Side-chain changes in a minibinder against MepB

A protein surface that mixes oily side chains with exposed backbone and charged groups poses two chemical problems at once. A binder has to cover the nonpolar parts closely, and it has to offer new partners to any polar groups it takes away from water. The MepB protein from Vagococcus, whose sequence here may represent a single domain, presented such a surface to a minibinder of 69 residues. Every structure and outcome below is a computed estimate, and none was measured.

Target sequence: MQNKITERLAKLSKELNKSIDIVKFEKQNEEYAGAIIELSGVLTRYRLAKVTPKKVGLFVAFWEKDSQNKNKPYDLDRSPDYLMIEVEEEKNRGLFLFDQSVLKTKGIYSTANSKGKMAIRVYPEWSHDLNKQATQTQKWQLNYFNSFTIK

Starting binder sequence: MAEFIEELKGRNLTVEEFAEAAERYVAQQPGLSREEKREARQELLLEILKNDIISFPTFVRALREVNAL

Modelled complex:
């Protein structure tokens, strides 16, 4: 799995023409290519979302263990500046690039007053036939999306 | 696009100015659908990033601005 993560990040580094250094692997999220990277020196959490066969959109998780060995969301104040979620579905590729502001306002990371999420579903521009809730989610997520559809 | 990118090199542009550049780039391409315009703006911003004209933090902010159109 770490070899596949390294290979994907090397490809992304070339496509962006930016250095990407792996700071550490987030092994509890290895299924989603979990890593902390420096993208041109900017600290970023990386994930590769998964296609799921029975539901539109892609699934991605970001959790850690607490002192009782239970899964918990990440804390905003102890997280990198960005959360980068790569998506790939058939011929379509893209990146969601979430900053701390949206991670706070959408309750993705935990704050003193709000418990974050341990997983979300992301809806790239090519996700269609969404129900009302997923449509609303896609609408705000697409503000943070860049497509690599043509290569 | 290469000529468009060259005109931006050496300039110290704001987030808003990068978003405006993306709009000018799209305006040069008649007949695009809304989705094709969005992709073209994203393509330009990505090339600006690849050419070291924009920092990654500024790129993320500019991307948000053009995608909200």
């Amino acid at each position: 799995m770490q070899n596949k993560i390294t290979e994907r990040l090397a490809k992304l580094s070339k496509e962006l023409n930016k250095s990407i250094d792996i700071v550490k692997f987030e092994k509890q999220n290895e299924e989603y290519a979990g890593a902390i990277i420096e993208l041109s020196g900017v600290l970023t959490r990386y994930r590769l979302a998964k296609v799921t066969p029975k539901k539109v959109g892609l699934f991605v998780a970001f959790w850690e263990k607490d002192s009782q060995n239970k899964n918990k969301p990440y804390d905003l104040d102890r997280s990198p500046d960005y959360l980068m979620i790569e998506v790939e579905e058939e011929k379509n590729r893209g990146l969601f690039l979430f900053d701390q502001s949206v991670l706070k306002t959408k309750g993705i990371y935990s704050t003193a007053n709000s418990k974050g999420k341990m997983a979300i579903r992301v809806y790239p521009e090519w996700s269609h036939d969404l129900n009302k809730q997923a449509t609303q989610t896609q609408k705000w997520q697409l503000n943070y999306f860049n497509s690599f559809t043509i290569k | 696009m290469a000529e468009f990118i060259e005109e931006l090199k050496g300039r110290n542009l704001t987030v808003e100015e990068f978003a405006e550049a993306a709009e000018r780039y799209v305006a040069q391409q008649p007949g695009l659908s809304r989705e094709e315009k969005r992709e073209a703006r994203q393509e330009l911003l990505l090339e600006i990033l690849k050419n070291d004209i924009i920092s990654f933090p500024t790129f993320v902010r500019a991307l948000r601005e053009v995608n909200a159109l």

The binder met the target mainly through its third and fourth helices. The third ran past the target's Leu16, Asn17, Lys18 and Phe148, while the fourth lay across strand residues including Tyr82, Leu97 and Phe145. A script chose the edits, and each variant was compared with the parent sequence, meaning the best design up to that point. All edits were made in the binder.

The first variant carried E39K and was predicted to bind about as well as the parent sequence. Glu39, in the binder's third helix, had sat near the like charge of the target's Glu125. Lysine turned that pairing into a salt bridge, and the binder's Arg38 gained a hydrogen bond to the backbone of the target's Leu142. A salt bridge may repay little more than the cost of shedding water, which could explain the lack of benefit. The edit was not kept.

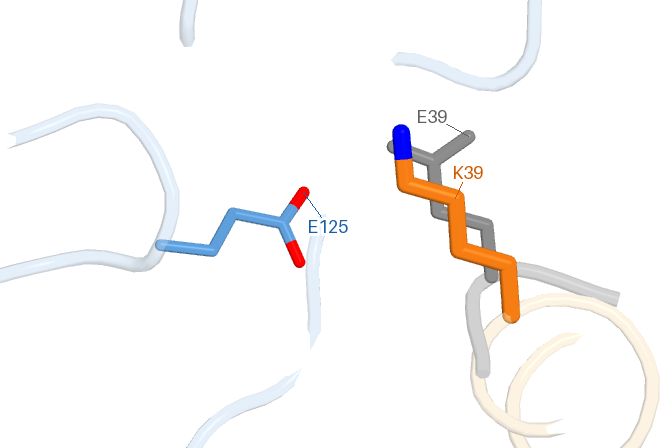
E39K beside the target's Glu125, with the old side chain in gray, the new one in orange and the target in blue. Each close-up shows one of several predicted models, with close polar atoms joined by dashes; the text counts only contacts that most of the models share.

I48A likely made the design a tighter binder than the parent sequence, according to the prediction. Neither isoleucine nor alanine at this third-helix position held a lasting contact with the target. Elsewhere, the binder's Leu63 gained contacts with the target's Leu97 and Tyr144, while the backbone of the binder's Gln42 lost a hydrogen bond to the target's Asn146. The smaller side chain may have let the helices settle differently, though the contacts did not establish this. I48A entered the parent sequence.

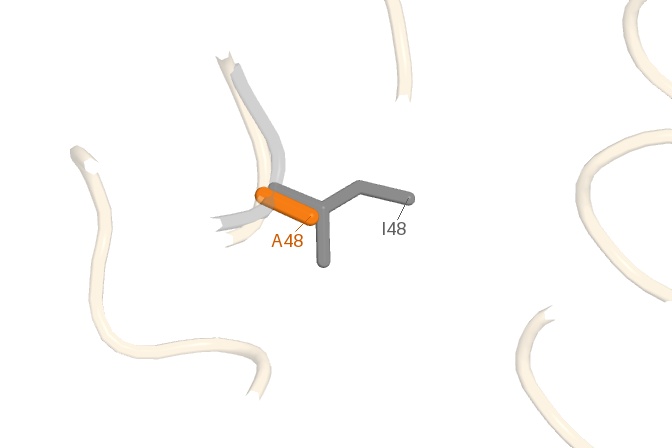
I48A, with no target residue near enough to be drawn.

The computed verdict on F59R was greatly reduced binding. Phe59, in the binder's fourth helix, had rested against the target's Leu97, and with arginine there the binder could no longer be placed reliably. A flexible, charged side chain was probably a poor substitute for an aromatic ring against this nonpolar surface. Phe59 stayed.

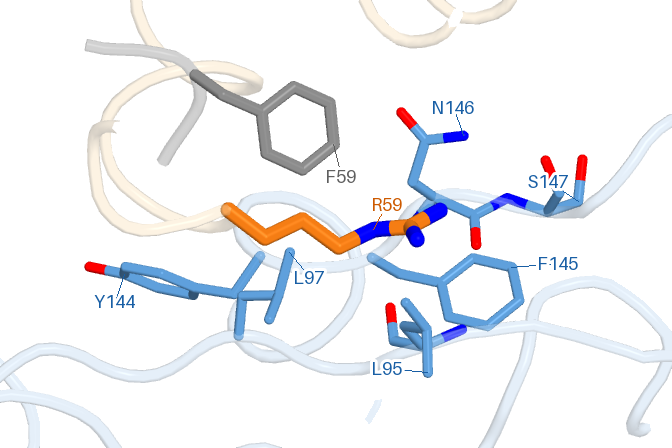
F59R laid onto the parent's pose, near the target's Leu95, Leu97 and Tyr144 through Ser147.

The prediction for N67Y placed it far below the parent sequence. Asn67, late in the binder's fourth helix, had hydrogen-bonded to the backbone of the target's Leu142, Asn143 and Phe145. Tyrosine lay against Leu142 but made none of those bonds. The binder's Gln42 traded its bond to the Phe145 backbone for one to the target's Glu125, and the binder's Arg64 gained a backbone bond to Asn143. These apparently could not replace a small amide suited to the target's main chain, and Asn67 was retained.

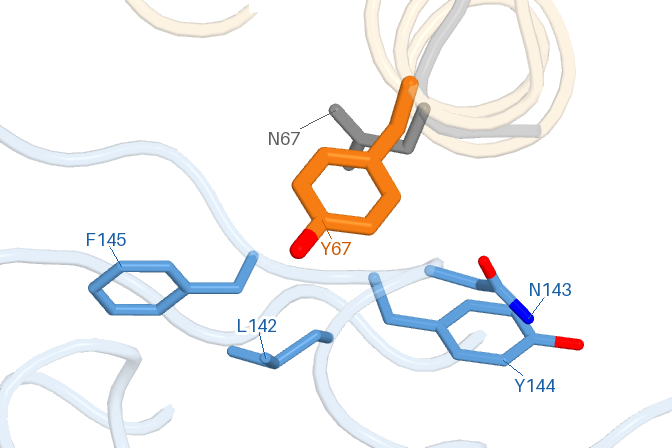
N67Y beside the target's Leu142, Asn143, Tyr144 and Phe145.

Per the model, binding after F56P moved sharply downward. Phe56, near the start of the binder's fourth helix, had reached across the target's Leu39, Val42, Tyr82, Met84 and Leu97. The proline variant had no dependable position on the target. Proline lacks the reach to fill that hydrophobic patch and also constrains the backbone, so either effect could have contributed. The edit was dropped.

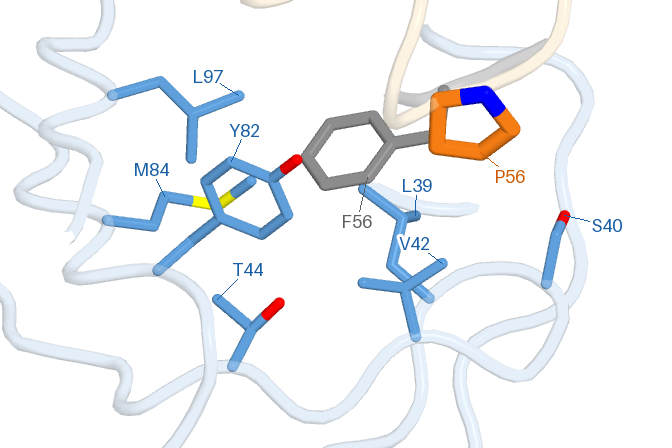
F56P among the target's Leu39, Val42, Tyr82, Met84 and Leu97.

As I read the prediction, L49V was a large loss for binding. Leu49, in the binder's third helix, had touched the target's Lys18 with its side chain and hydrogen-bonded to it through its backbone. Valine preserved only the hydrogen bond, and the binder's Phe56 lost touch with the target's Val42. Lysine has a long hydrocarbon stem that can serve as a packing surface, and valine was probably too short to use it. The parent sequence stood.

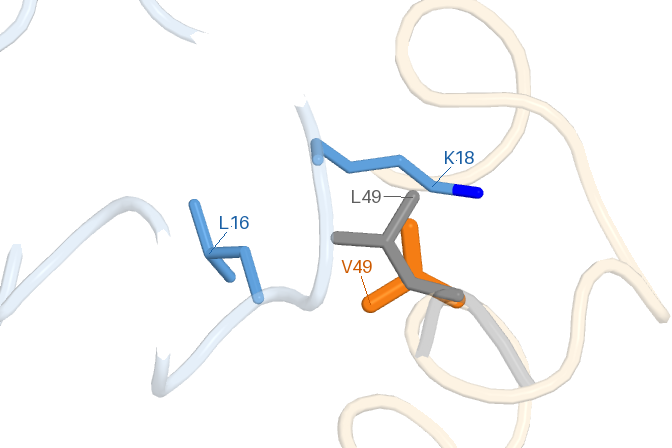
L49V next to the target's Leu16 and Lys18.

The N67E variant was expected to show much weaker binding than the parent sequence. Glutamate still touched the target's Asn143, but Asn67's hydrogen bonds to the target's backbone disappeared. The binder's Leu63 and Gln42 both lost contact with the target's Phe145, despite new hydrogen bonds elsewhere from Gln42 and Arg64. Asparagine can both donate and accept hydrogen bonds, whereas the longer, charged glutamate can only accept them. Together with the tyrosine result, this suggested a need for the amide's particular size and bonding pattern. Asn67 again remained.

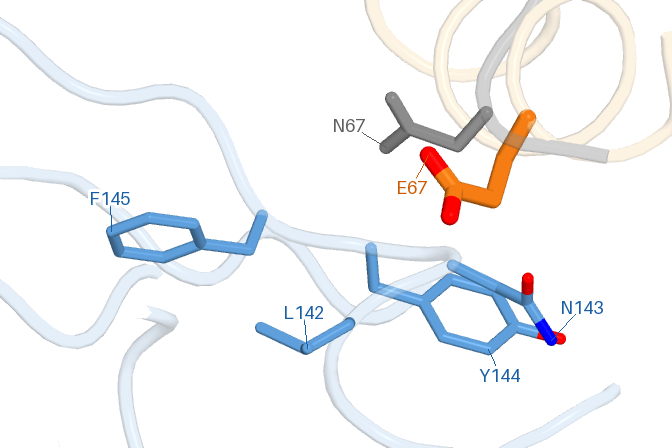
N67E beside the target's Leu142, Asn143, Tyr144 and Phe145.

E43L+F56V likely made the design a looser binder than the parent sequence in the model. Position 43, in the binder's third helix, had no persistent target contact before or after. Val56 still met the target's Leu39 and Val42 but no longer reached Tyr82, Met84 or Leu97, and the binder's Leu63 also came away from Leu97. Poorer coverage of the hydrophobic patch was a plausible cause, consistent with F56P, although the two edits were not tested separately. Neither was kept.

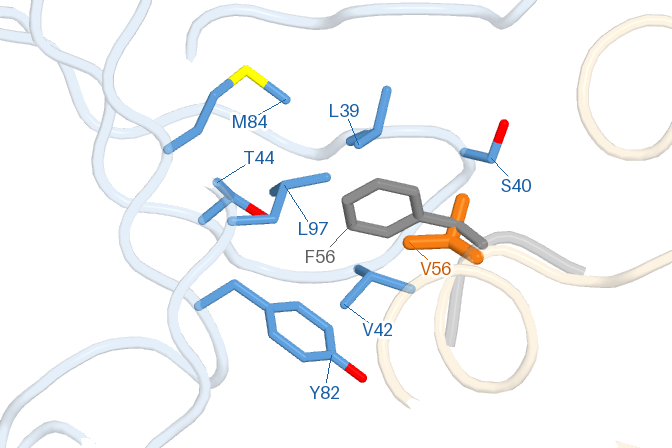
F56V among the target's Leu39, Val42, Tyr82, Met84 and Leu97.

The modelled verdict on L49F was improved binding. Like leucine, phenylalanine lay against the target's Lys18 and maintained the backbone hydrogen bond to it. The only other change was a lost contact between the binder's Gln42 and the target's Asn146, so no new partner explained the gain. The broad ring may have covered the lysine stem more fully, which would also fit valine's poor showing. L49F joined I48A in the parent sequence.

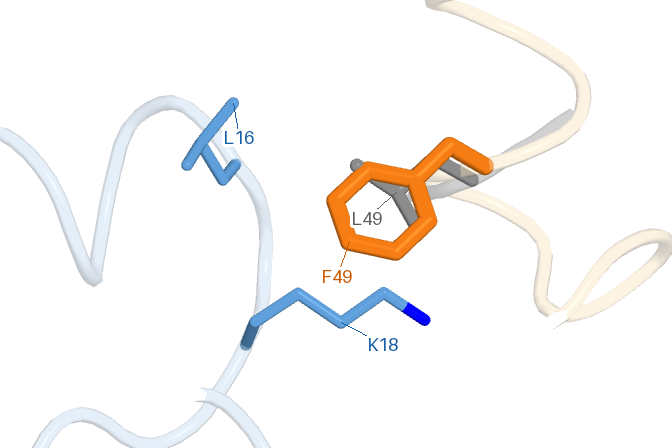
L49F next to the target's Leu16 and Lys18.

E39K was then tried on this updated parent sequence, and the prediction placed it far below that parent. The binder's Glu39 by now had no regular target contact, and the lysine variant could not be positioned with confidence. The contacts did not explain why an earlier neutral edit had become so costly. An edit's effect could evidently depend on the sequence around it, and Glu39 stayed.

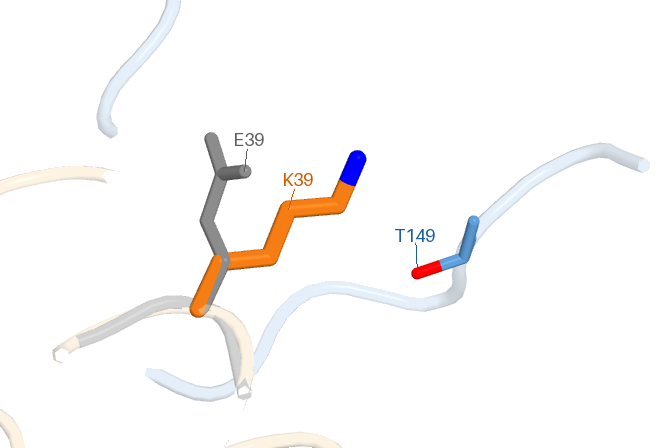
E39K laid onto the parent's pose, near the target's Thr149.

In the model, binding after F49L+L63F fell steeply. Restoring leucine at position 49 preserved both kinds of contact with the target's Lys18. In the binder's fourth helix, Leu63 had nestled against the target's Leu97, Tyr144, Phe145 and Asn146, whereas Phe63 met only Tyr144 and Phe145. The pair undid an earlier gain and put a bulkier residue in a well-surrounded spot, so this variant alone could not apportion the loss. Both edits were set aside.

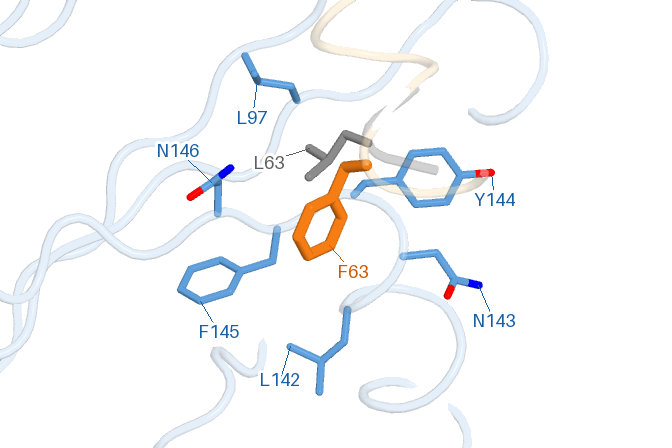
L63F near the target's Leu97 and Leu142 through Asn146.

P57F came out as a major predicted loss for binding. Pro57, early in the binder's fourth helix, had only grazed the target's Val42 and Tyr82, yet replacing it left the arrangement of the complex uncertain. Proline often suits the first turn of a helix, so it may have mattered for local shape, or the ring may have lacked room. Pro57 was retained.

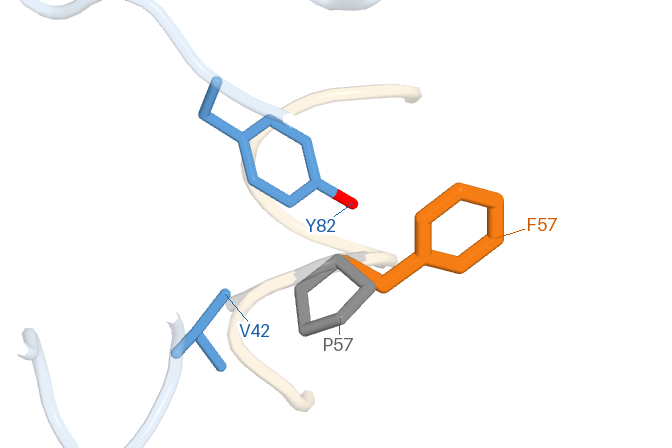
P57F laid onto the parent's pose, beside the target's Val42 and Tyr82.

The variant with L63F alone was predicted to bind far more weakly than the parent sequence. This time Phe63 touched the same target residues as leucine had: Leu97, Tyr144, Phe145 and Asn146. However, the binder's Phe56 lost the target's Met84, and the binder's Gln42 lost its hydrogen bond to the Phe145 backbone. The rigid ring probably fitted less well and disturbed nearby packing. L63F was thus enough for a large predicted loss by itself, and Leu63 stayed.

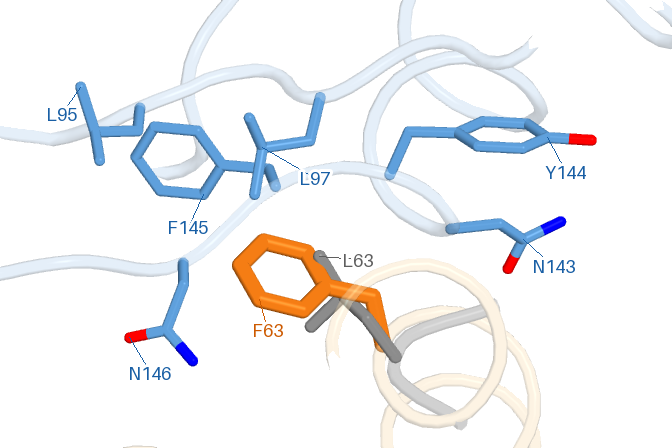
L63F near the target's Leu95, Leu97 and Asn143 through Asn146.

D52G+L63F likely made the design a much looser binder than the parent sequence, by the model's estimate. Asp52, in the loop between the binder's third and fourth helices, had formed a salt bridge with the target's Lys18. Glycine removed that charge and probably loosened the loop, and no trustworthy complex emerged. Because L63F already carried a heavy penalty, the worth of the salt bridge remained unclear. Neither edit was carried forward.

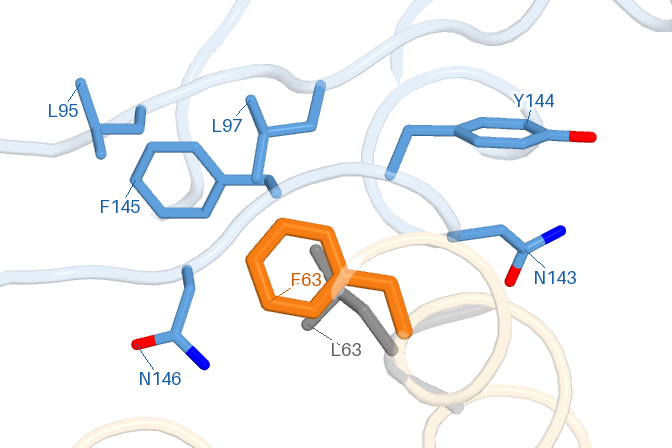
L63F, from the paired variant, near the target's Leu95, Leu97 and Asn143 through Asn146.

The computed verdict on K50I+L69Q was stronger binding. At the end of the binder's third helix, Ile50 did what Lys50 had done, lying against the target's Leu16 and hydrogen-bonding through its backbone to Asn17. The binder's last residue stayed clear of lasting target contacts as either leucine or glutamine, and its Gln42 lost the bond to the target's Phe145 backbone. Isoleucine may have been a better nonpolar partner for Leu16, and glutamine may have suited a chain end in water, but neither could be credited alone. Both entered the parent sequence.

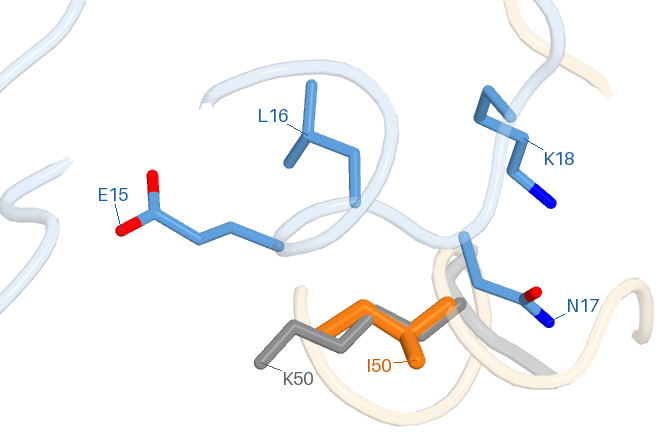
K50I beside the target's Glu15, Leu16, Asn17 and Lys18.

The prediction for L46V placed it below the parent sequence. Leu46, in the binder's third helix, had leaned on the target's Phe148, while the shorter valine merely brushed Asn146. The binder's Arg38 gained a salt bridge to the target's Glu125, and its Gln42 gained hydrogen bonds to the target's Asn146 and Phe145 backbone. These polar additions apparently did not make up for the lost hydrophobic contact, and valine's weaker preference for helices may have added to the cost. Leu46 stayed.

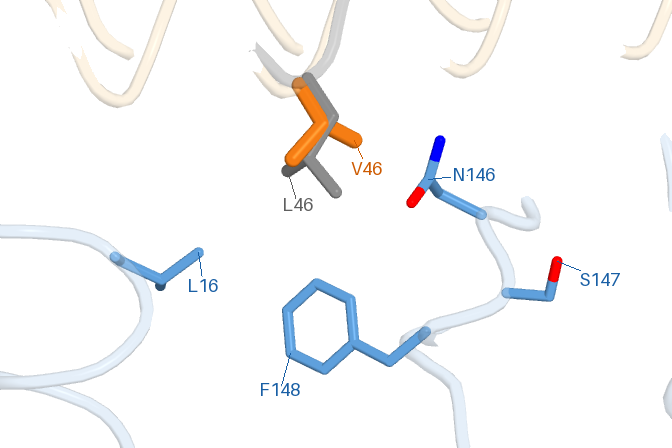
L46V near the target's Leu16, Asn146, Ser147 and Phe148.

The best design overall was therefore I48A+L49F+K50I+L69Q. It was predicted to bind far better than the starting design, with a confidently modelled interface in which the binder's Phe49 touched the target's Leu16 as well as Lys18.

Final binder sequence: MAEFIEELKGRNLTVEEFAEAAERYVAQQPGLSREEKREARQELLLEAFINDIISFPTFVRALREVNAQ

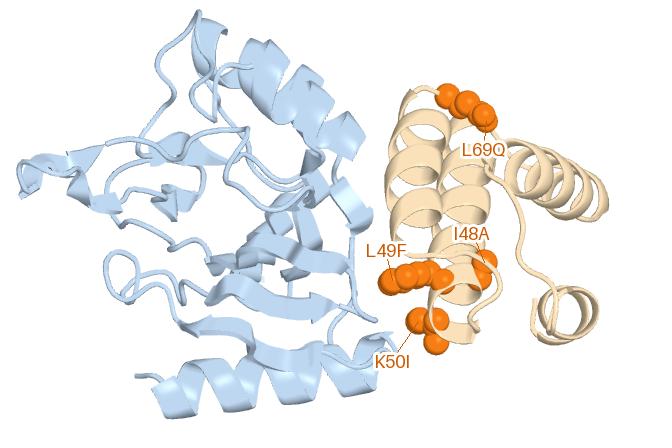
The whole final complex, with the target in pale blue, the binder in pale orange and the side chains that differ from the start as orange spheres.

Against this target, the predictions favored a closely fitted hydrophobic face on the binder's fourth helix. Phe56 spanned the target's Leu39, Val42, Tyr82, Met84 and Leu97, supported by the binder's Phe59 and the unvaried Val60, with proline preferred at 57. Position 63 suited leucine over a bulkier ring. Position 67 called for asparagine, whose amide bonded to the backbone of the target's Leu142, Asn143 and Phe145.

On the binder's third helix, the predictions favored leucine at 46 to reach the target's Phe148, phenylalanine at 49 against Leu16 and Lys18, and alanine at 48, away from direct contact. Ile50 beside the target's Leu16 was favored only as part of a pair with Gln69, and the binder's Asp52 supplied a salt bridge to Lys18 whose value was never isolated. The changes to avoid were shortening the hydrophobic side chains at 46, 49 and 56, putting arginine at 59 or lysine at 39, enlarging 57 or 63, and giving up the amide at 67. Extra salt bridges and hydrogen bonds around these positions did not make up for a poorer fit in the predictions.